Successive mutations in a minibinder against a bacterial DUF695 protein

The target was a bacterial DUF695 domain-containing protein.

Target sequence: MSDDQNTIYTFDYFINSWQDASQEMKDIFIELKEYLEQMEGVSFDFKGRAGISYSLRAKHDNQKDRELFAMIDVIDDDPENRWLSICFYGDLITDPDDVGDLVPEGLLGEDAHCFDLYEPDAGEVSYLKERLKEACINASK

Starting binder sequence: MKELTEKEKEKEGRKAKRIFRFLILRFLEKIEEEEEEGEEESMEELSEVIDYIMDRFSPYMSDEFTKWAKRMLKLLVEELNKQ

The predicted pose of the binder on its target:
Amino acid sequence: MSDDQNTIYTFDYFINSWQDASQEMKDIFIELKEYLEQMEGVSFDFKGRAGISYSLRAKHDNQKDRELFAMIDVIDDDPENRWLSICFYGDLITDPDDVGDLVPEGLLGEDAHCFDLYEPDAGEVSYLKERLKEACINASK
Amino acid sequence: MKELTEKEKEKEGRKAKRIFRFLILRFLEKIEEEEEEGEEESMEELSEVIDYIMDRFSPYMSDEFTKWAKRMLKLLVEELNKQ
């Protein structure tokens, strides 16, 4: 009763439920997942909490101590104006443009290096894809 | 350093909200993974998280931030009641 109706537990269910507002952000969220799907050894865990966030966690098969190498969150505290927050462990990426922010304990108790995407911007998406690939490669080692 | 611009204050407020949200989500994740679950222990952890947030973010305690934070805490309580 409390779980399946109020907790969105699959990516596809969430995407199908996401109508009308912020469709460009929805498209980018899908694009980032598809980009990660092209990488070998990557699997996902998805957890939706309506009104708070919908989290897509990417893990590489080779990781032993961490449960993810990247977390892509759809921020849902205003469902009419969703945006994306993409977080990494800082030791898995570089941030050559210095646009990320430190979030203390933001990834399962460890410090996170996070990027906010408030508006659809192809350059920012490309930058994030570079960070995603970088993180995956480093997580696979 | 200099006085913060309106854009910089806005950025700091967004950081505060992000940290608040992540602490709430981290707490919920611990509960769902069924680590050390006692009702009393969970309430102590929640109280500590709230105290940390209120202390760290007191410079950003606008009416808007406070209203938002109360809404997040209400959602947290609702999630706990589903458990």

All structures and binding effects described here were computed, and none was measured in an experiment.

The first mutant combined L28Y, R56V and M72K. The binder's Leu28, in helix 1, had rested against the target's Arg49, and Met72, in helix 3, against the target's Asp77; Arg56 in helix 2 had no lasting partner. The mutant was predicted to bind more weakly, and the starting sequence remained the working design. No reliable complex emerged, though tyrosine may have been too bulky beside Arg49.

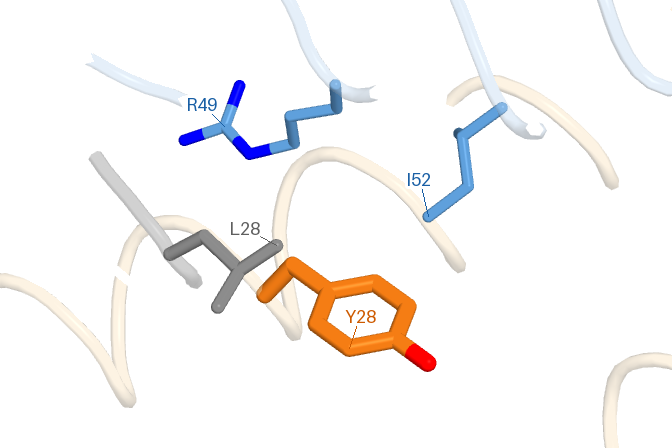
L28Y is shown beside the target's Arg49 and Ile52, with the old side chain gray, the new one orange and target residues blue. The close-ups each come from a single predicted structure, whose polar contacts are dashed; the discussion ignores those that don't recur across predictions.

Next came E29D and Q83I. Glu29 in helix 1 had formed a salt bridge with the target's Arg57, while the terminal Gln83 had no steady contact. Predicted to bind more tightly, this mutant became the working design. Asp29 paired with the target's Lys47, Arg49 and Arg57, and Ile83 remained free. The shorter acid probably sat better within this positive cluster.

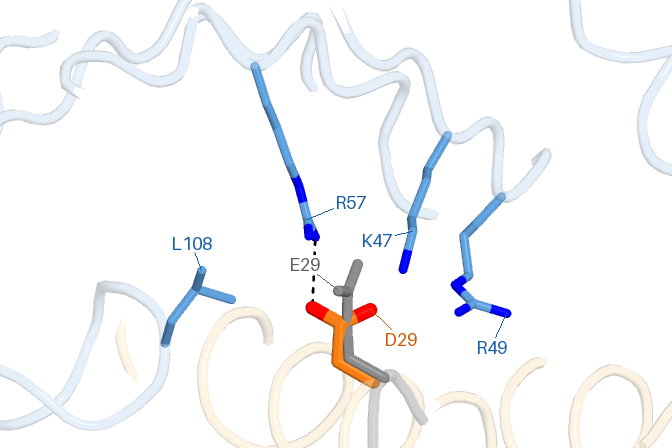
E29D is shown with the target's Lys47, Arg49 and Arg57.

R18F and L25I both altered helix 1. Arg18 had paired with the target's Asp101 and Asp116, and Leu25 had packed against its Arg49 and Ile52. The pair was predicted to bind more weakly and was dropped. The binder's placement became uncertain, perhaps because phenylalanine offered the aspartates neither charge nor hydrogen bonds.

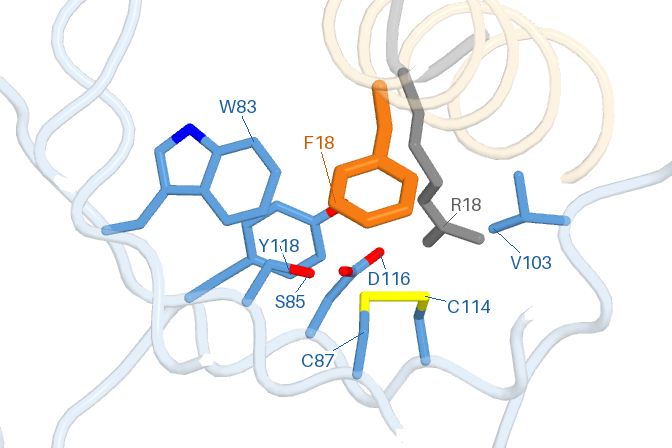
R18F is shown with the target's Trp83, Val103 and Asp116.

R26Y, L28Q and E32A also lay in helix 1. Arg26 had formed a salt bridge with the target's Glu105, and Glu32 with its Arg49, against which Leu28 packed. This mutant was predicted to bind far more weakly and was discarded. It gave no dependable structure, but losing two charge pairs and a nonpolar contact together was a plausible cause.

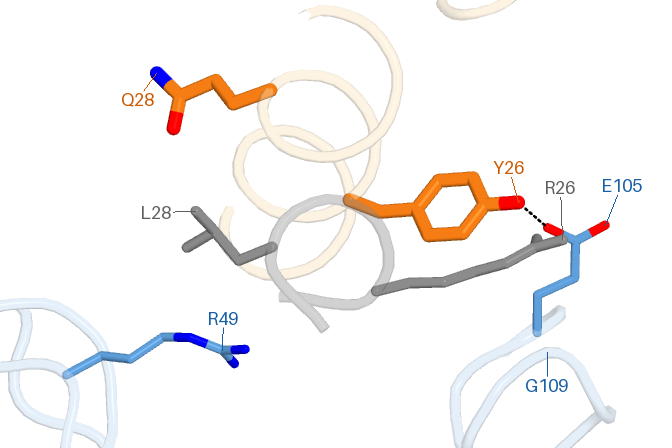
R26Y and L28Q are shown with the target's Arg49 and Glu105.

L28N and E79M changed two neighbors of the target's Arg49: Leu28 had packed against it, and Glu79 had supplied a salt bridge from helix 3. Much weaker binding was predicted, so neither was kept. The complex could not be modelled reliably. Arginine has a hydrocarbon stem and a charged tip, and these mutations may have served both poorly.

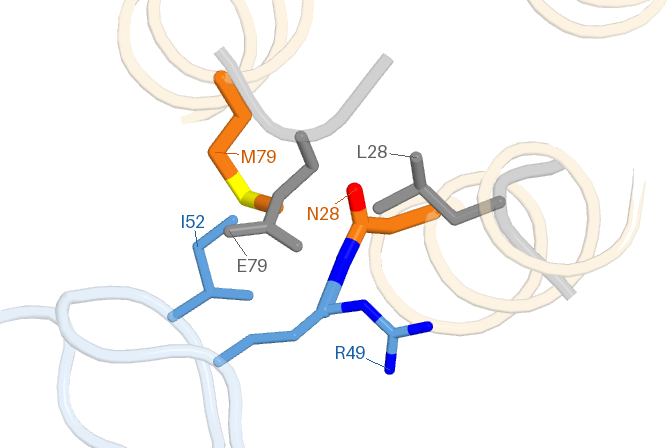
E79M and L28N are shown with the target's Arg49 and Ile52.

The next mutant carried R18H, D29E and K82R. Arg18 had bridged the target's Asp101 and Asp116, Asp29 had engaged its positive cluster, and Lys82 in helix 3 had grazed its Tyr9. It was predicted to bind about as tightly, and the working design stood. His18 hydrogen-bonded to Asp116 and packed against the target's Trp83 and Val103, Glu29 reached only Arg57, and Arg82 had no partner. Histidine's new contacts may have offset the lost salt bridges.

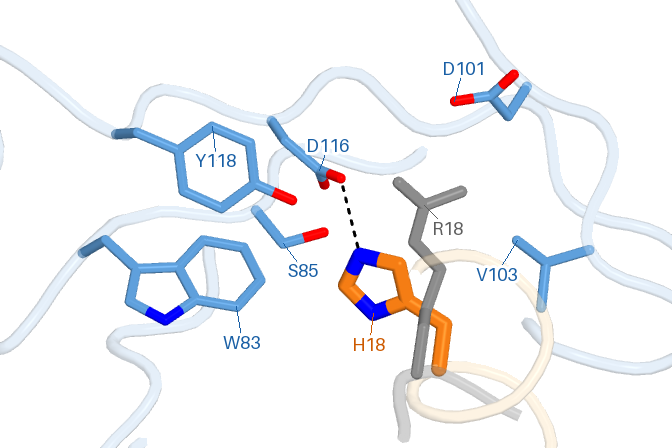
R18H is shown with the target's Trp83, Val103 and Asp116.

R26N replaced the arginine paired with the target's Glu105, while L76M changed a helix 3 leucine with no steady contact. The mutant was predicted to bind more tightly and was adopted. Asn26 only brushed the target's loop at Glu105, Leu108 and Gly109, and Met76 grazed its Ile52. These light contacts did not explain the gain.

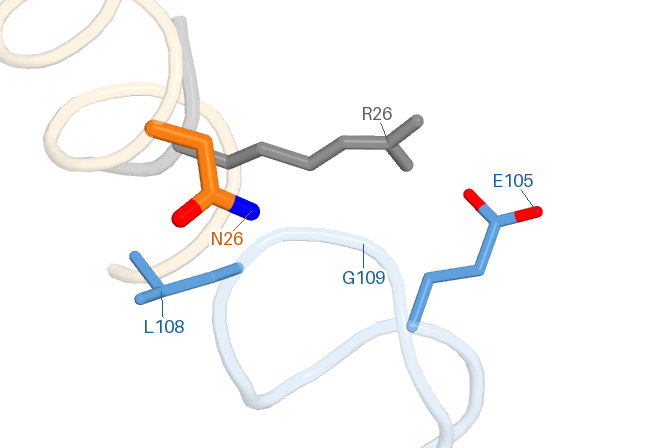
R26N is shown with the target's Glu105, Leu108 and Gly109.

R21K and F22L changed adjacent residues in helix 1. Arg21 had lain across the target's Ile52 and Ile75 and paired with its Asp77; Phe22 had covered its Met71, Cys87, Val103, Gly106 and Cys114. Together they were predicted to make the binder attach far more weakly, and were set aside. No trustworthy arrangement was found. Lysine kept the charge but lacked arginine's flat guanidinium group, which may have mattered, although the two mutations could not be separated.

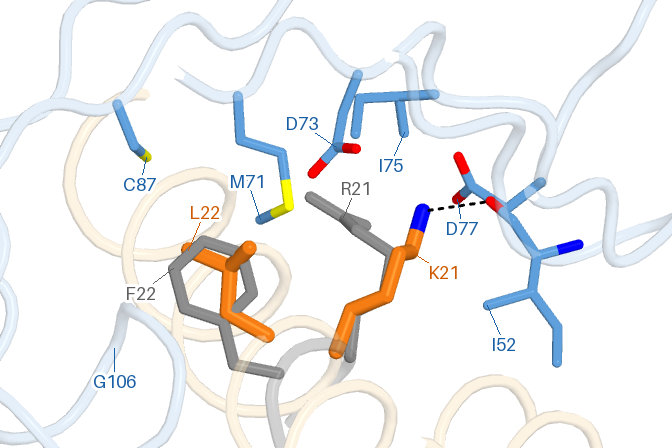
F22L and R21K are shown with the target's Ile52, Ile75, Asp77 and Cys87.

N26L and E79P followed. Asn26 had skimmed the target's Glu105 loop, and Glu79 had paired with its Arg49. This mutant was predicted to bind much more weakly and was abandoned. Its position on the target was unresolved; proline, which lacks a backbone amide hydrogen, may have disrupted helix 3.

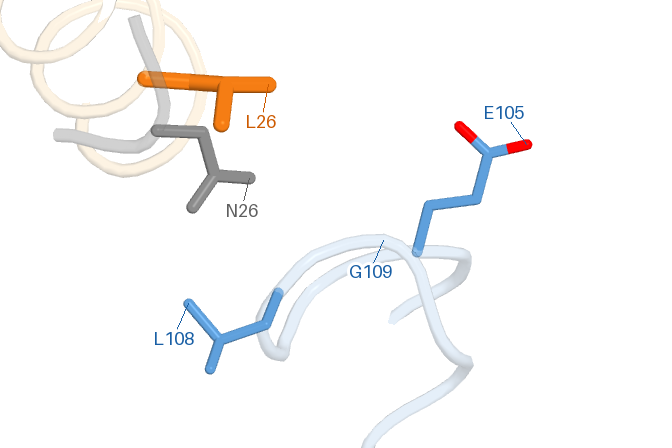
N26L is shown with the target's Glu105, Leu108 and Gly109.

R18K, I19E and M72Q were tested together. Arg18 had engaged the target's Asp101, Asp116 and Val103, Ile19 in helix 1 had grazed Val103, and Met72 had leaned on the target's Asp77. The model predicted that the mutant would bind more tightly, and all three were retained. Lys18 preserved arginine's contacts, Glu19 lightly touched the target's Val103 and Pro104, and Gln72 hydrogen-bonded to its Gly51 backbone. That bond, which methionine could not readily provide, may have contributed.

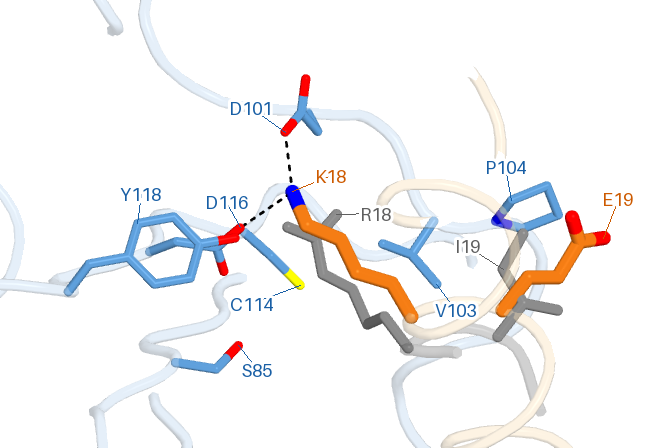
R18K and I19E are shown with the target's Asp101, Val103, Pro104 and Asp116.

L75A and E79N lay one turn apart in helix 3. Leu75 had packed against the target's Gly51 and Ile52, and Glu79 had paired with its Arg49. This mutant was predicted to bind more tightly and became the working design. Ala75 kept leucine's partners, while Asn79 rested on Arg49 and hydrogen-bonded to the target's Ala50 backbone. The binder's Ile24 gained packing on Ile52 and its Lys82 a hydrogen bond to the target's Tyr9, although Phe22 left the target's Cys87. Smaller side chains perhaps let the helices settle closer around Ile52.

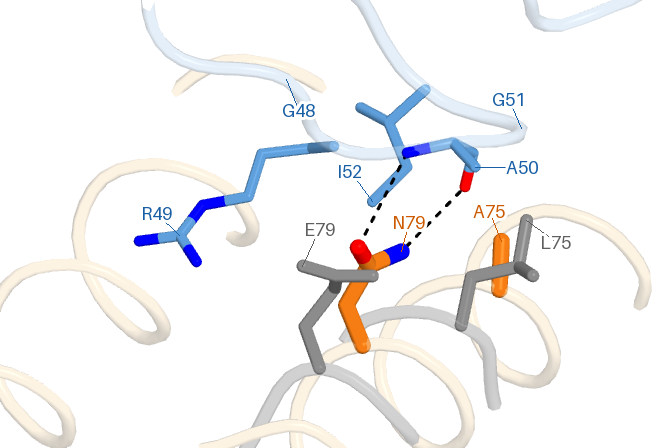
E79N and L75A are shown with the target's Arg49, Ala50, Gly51 and Ile52.

R21W, A75S and M76S changed three neighbors of the target's Ile52. Arg21 had also packed against the target's Ile75 and Trp83, Ala75 had met its Gly51, and Met76 had made only glancing contact. Far weaker binding was predicted, and the mutant was rejected. With no credible complex, one could only suspect that tryptophan fitted poorly or that the serines weakened nonpolar packing.

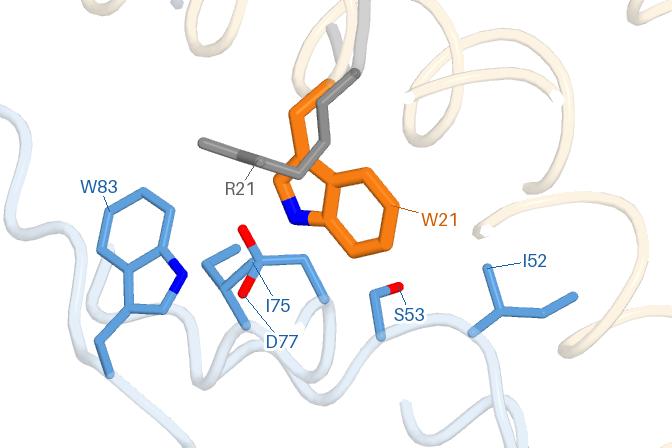
R21W is shown with the target's Ile52, Ile75 and Trp83.

Another mutant combined R21K, L28Y and A75L. Arg21 had lain on the target's Ile52, Ile75 and Trp83, Leu28 on its Arg49, and Ala75 on its Gly51 and Ile52. It was predicted to bind far more weakly and was not kept. The pose was again uncertain. Leu75 had been tolerated earlier, so suspicion fell mainly on Lys21 and Tyr28, both seen in previous weaker mutants.

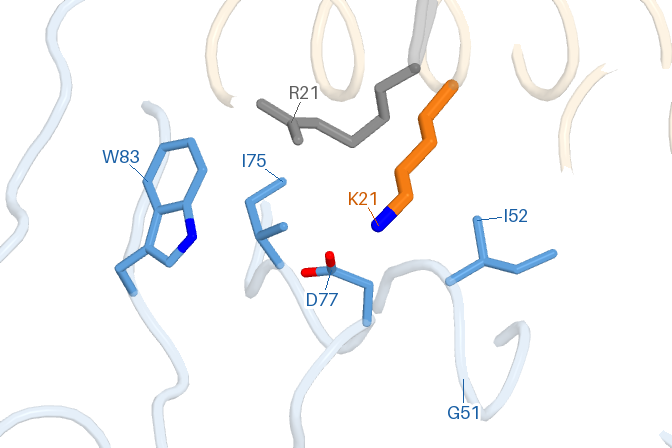
R21K is shown with the target's Ile52, Ile75, Asp77 and Trp83.

K11E, F22L and K67E came next. Lys11 in helix 1 and Lys67 in helix 3 had no steady partners, whereas Phe22 had packed against the target's Met71, Val103 and Gly106. Predicted to bind more tightly, the mutant replaced the working design. Leu22 retained Val103 and Gly106, Glu67 stayed free, and Glu11 sat near the like charge of the target's Asp101. The binder's Arg14 gained salt bridges to the target's Asp101 and Asp116, and Glu19 packed on Val103. These gains may have outweighed the repulsion and Asp29's lost bridge to the target's Lys47. The tolerance of Leu22 also pointed to R21K as the earlier liability.

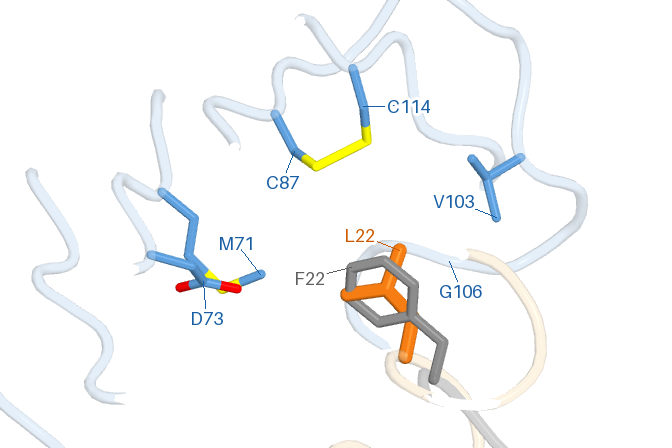
F22L is shown with the target's Met71, Val103 and Gly106.

E3G, E33K and W68F were then introduced. Glu3 in the opening loop and Glu33 in helix 1 had lacked steady contacts, while Trp68 in helix 3 had hydrogen-bonded to the target's Asp77. Predicted binding was essentially unchanged, so the working design stayed. Gly3 remained free, Lys33 paired with the target's Glu67, and Phe68 merely packed on Asp77. The binder's Arg71 gained a salt bridge to Asp77, and Asn26 bonded to the target's backbone at Gly106 and Leu108, possibly balancing the lost tryptophan bond.

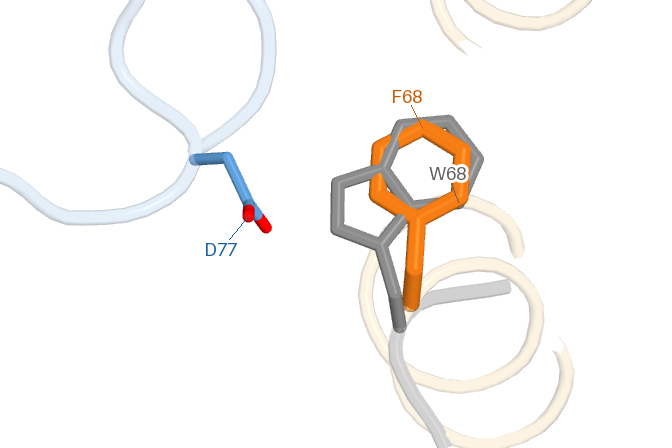
W68F is shown with the target's Asp77.

In the mutant carrying N26H, Q72Y and I83E, the outgoing Asn26 and Gln72 had hydrogen-bonded to the target's backbone at Glu105 and Gly51, respectively, and Ile83 had grazed its Arg49. It was predicted to bind much more weakly and was dropped. Both bonds disappeared: His26 only skimmed the loop, and Tyr72 packed on the target's Ile52 and Asp77. Glu83 brushed the target's Gln5. Although the binder's Leu22 reached the target's Cys87, its Arg21 and Ile24 lost Ile52, suggesting that tyrosine had crowded them out.

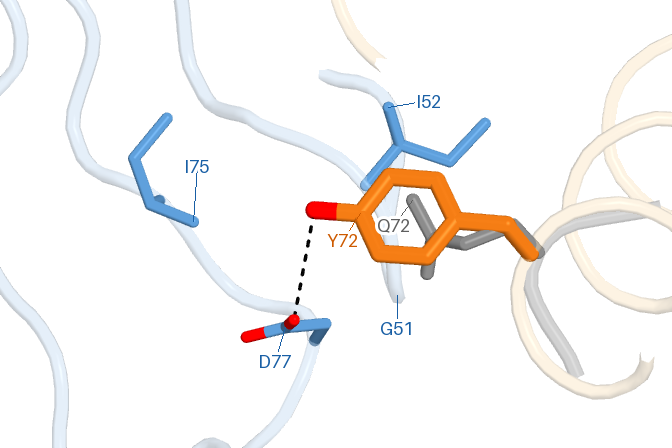
Q72Y is shown with the target's Gly51, Ile52 and Asp77.

E19L, R21D and A75R were also combined. Glu19 had packed against the target's Val103, Arg21 had covered its Ile52, Ile75 and Trp83 while pairing with its Asp77, and Ala75 had met its Gly51 and Ile52. The mutant was predicted to bind far more weakly and was discarded. No reliable complex formed in the model. Asp21 probably faced repulsion from Asp77, and Arg75 may have lacked room.

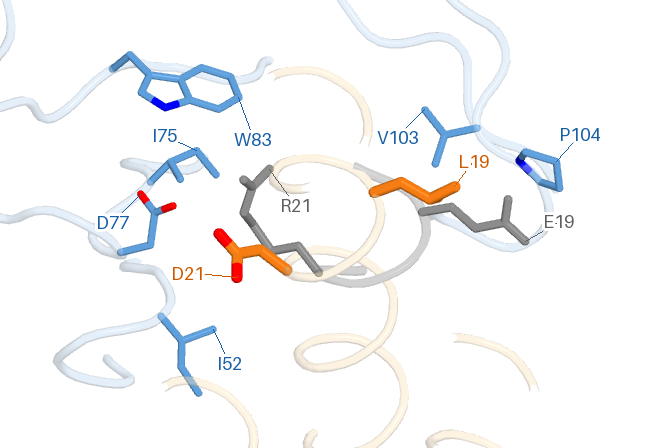
R21D and E19L are shown with the target's Ile52, Asp77, Trp83 and Val103.

The best design was therefore the mutant that added K11E, F22L and K67E, retaining R18K, I19E, R26N, E29D, M72Q, L75A, L76M, E79N and Q83I. It was predicted to bind far more tightly than the starting sequence, with a confidently modelled interface.

Final binder sequence: MKELTEKEKEEEGRKAKKEFRLLILNFLDKIEEEEEEGEEESMEELSEVIDYIMDRFSPYMSDEFTEWAKRQLKAMVENLNKI

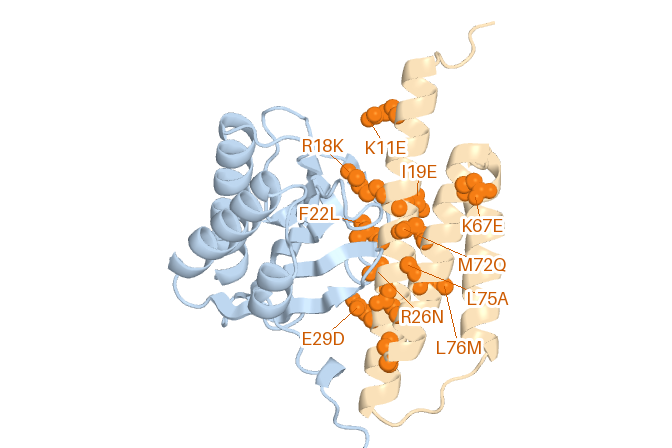
The final complex is shown with the target pale blue, the binder pale orange and side chains that differ from the start as orange spheres.

For this target, the predictions favored complementary charges on either side of a nonpolar center. The binder's Arg14 and Lys18 met the target's Asp101 and Asp116, while Asp29 and Glu32 met the cluster of Lys47, Arg49 and Arg57. Between them, binder Arg21 combined packing with a salt bridge to the target's Asp77, and Leu22, Ile24, Leu25 and Leu28 covered the target's Val103, Ile52 and Arg49. Amides at binder positions 26, 72 and 79 suited the exposed backbone of the target's loops, with a small alanine at 75.

The predictions disfavored every mutant that replaced the binder's Arg21 or Leu28, as well as those with Phe18, Pro79, bulkier substitutes for Asn26, or tyrosine or lysine at 72. Because mutations always came in groups, these preferences remained inferences, best supported where several mutants agreed.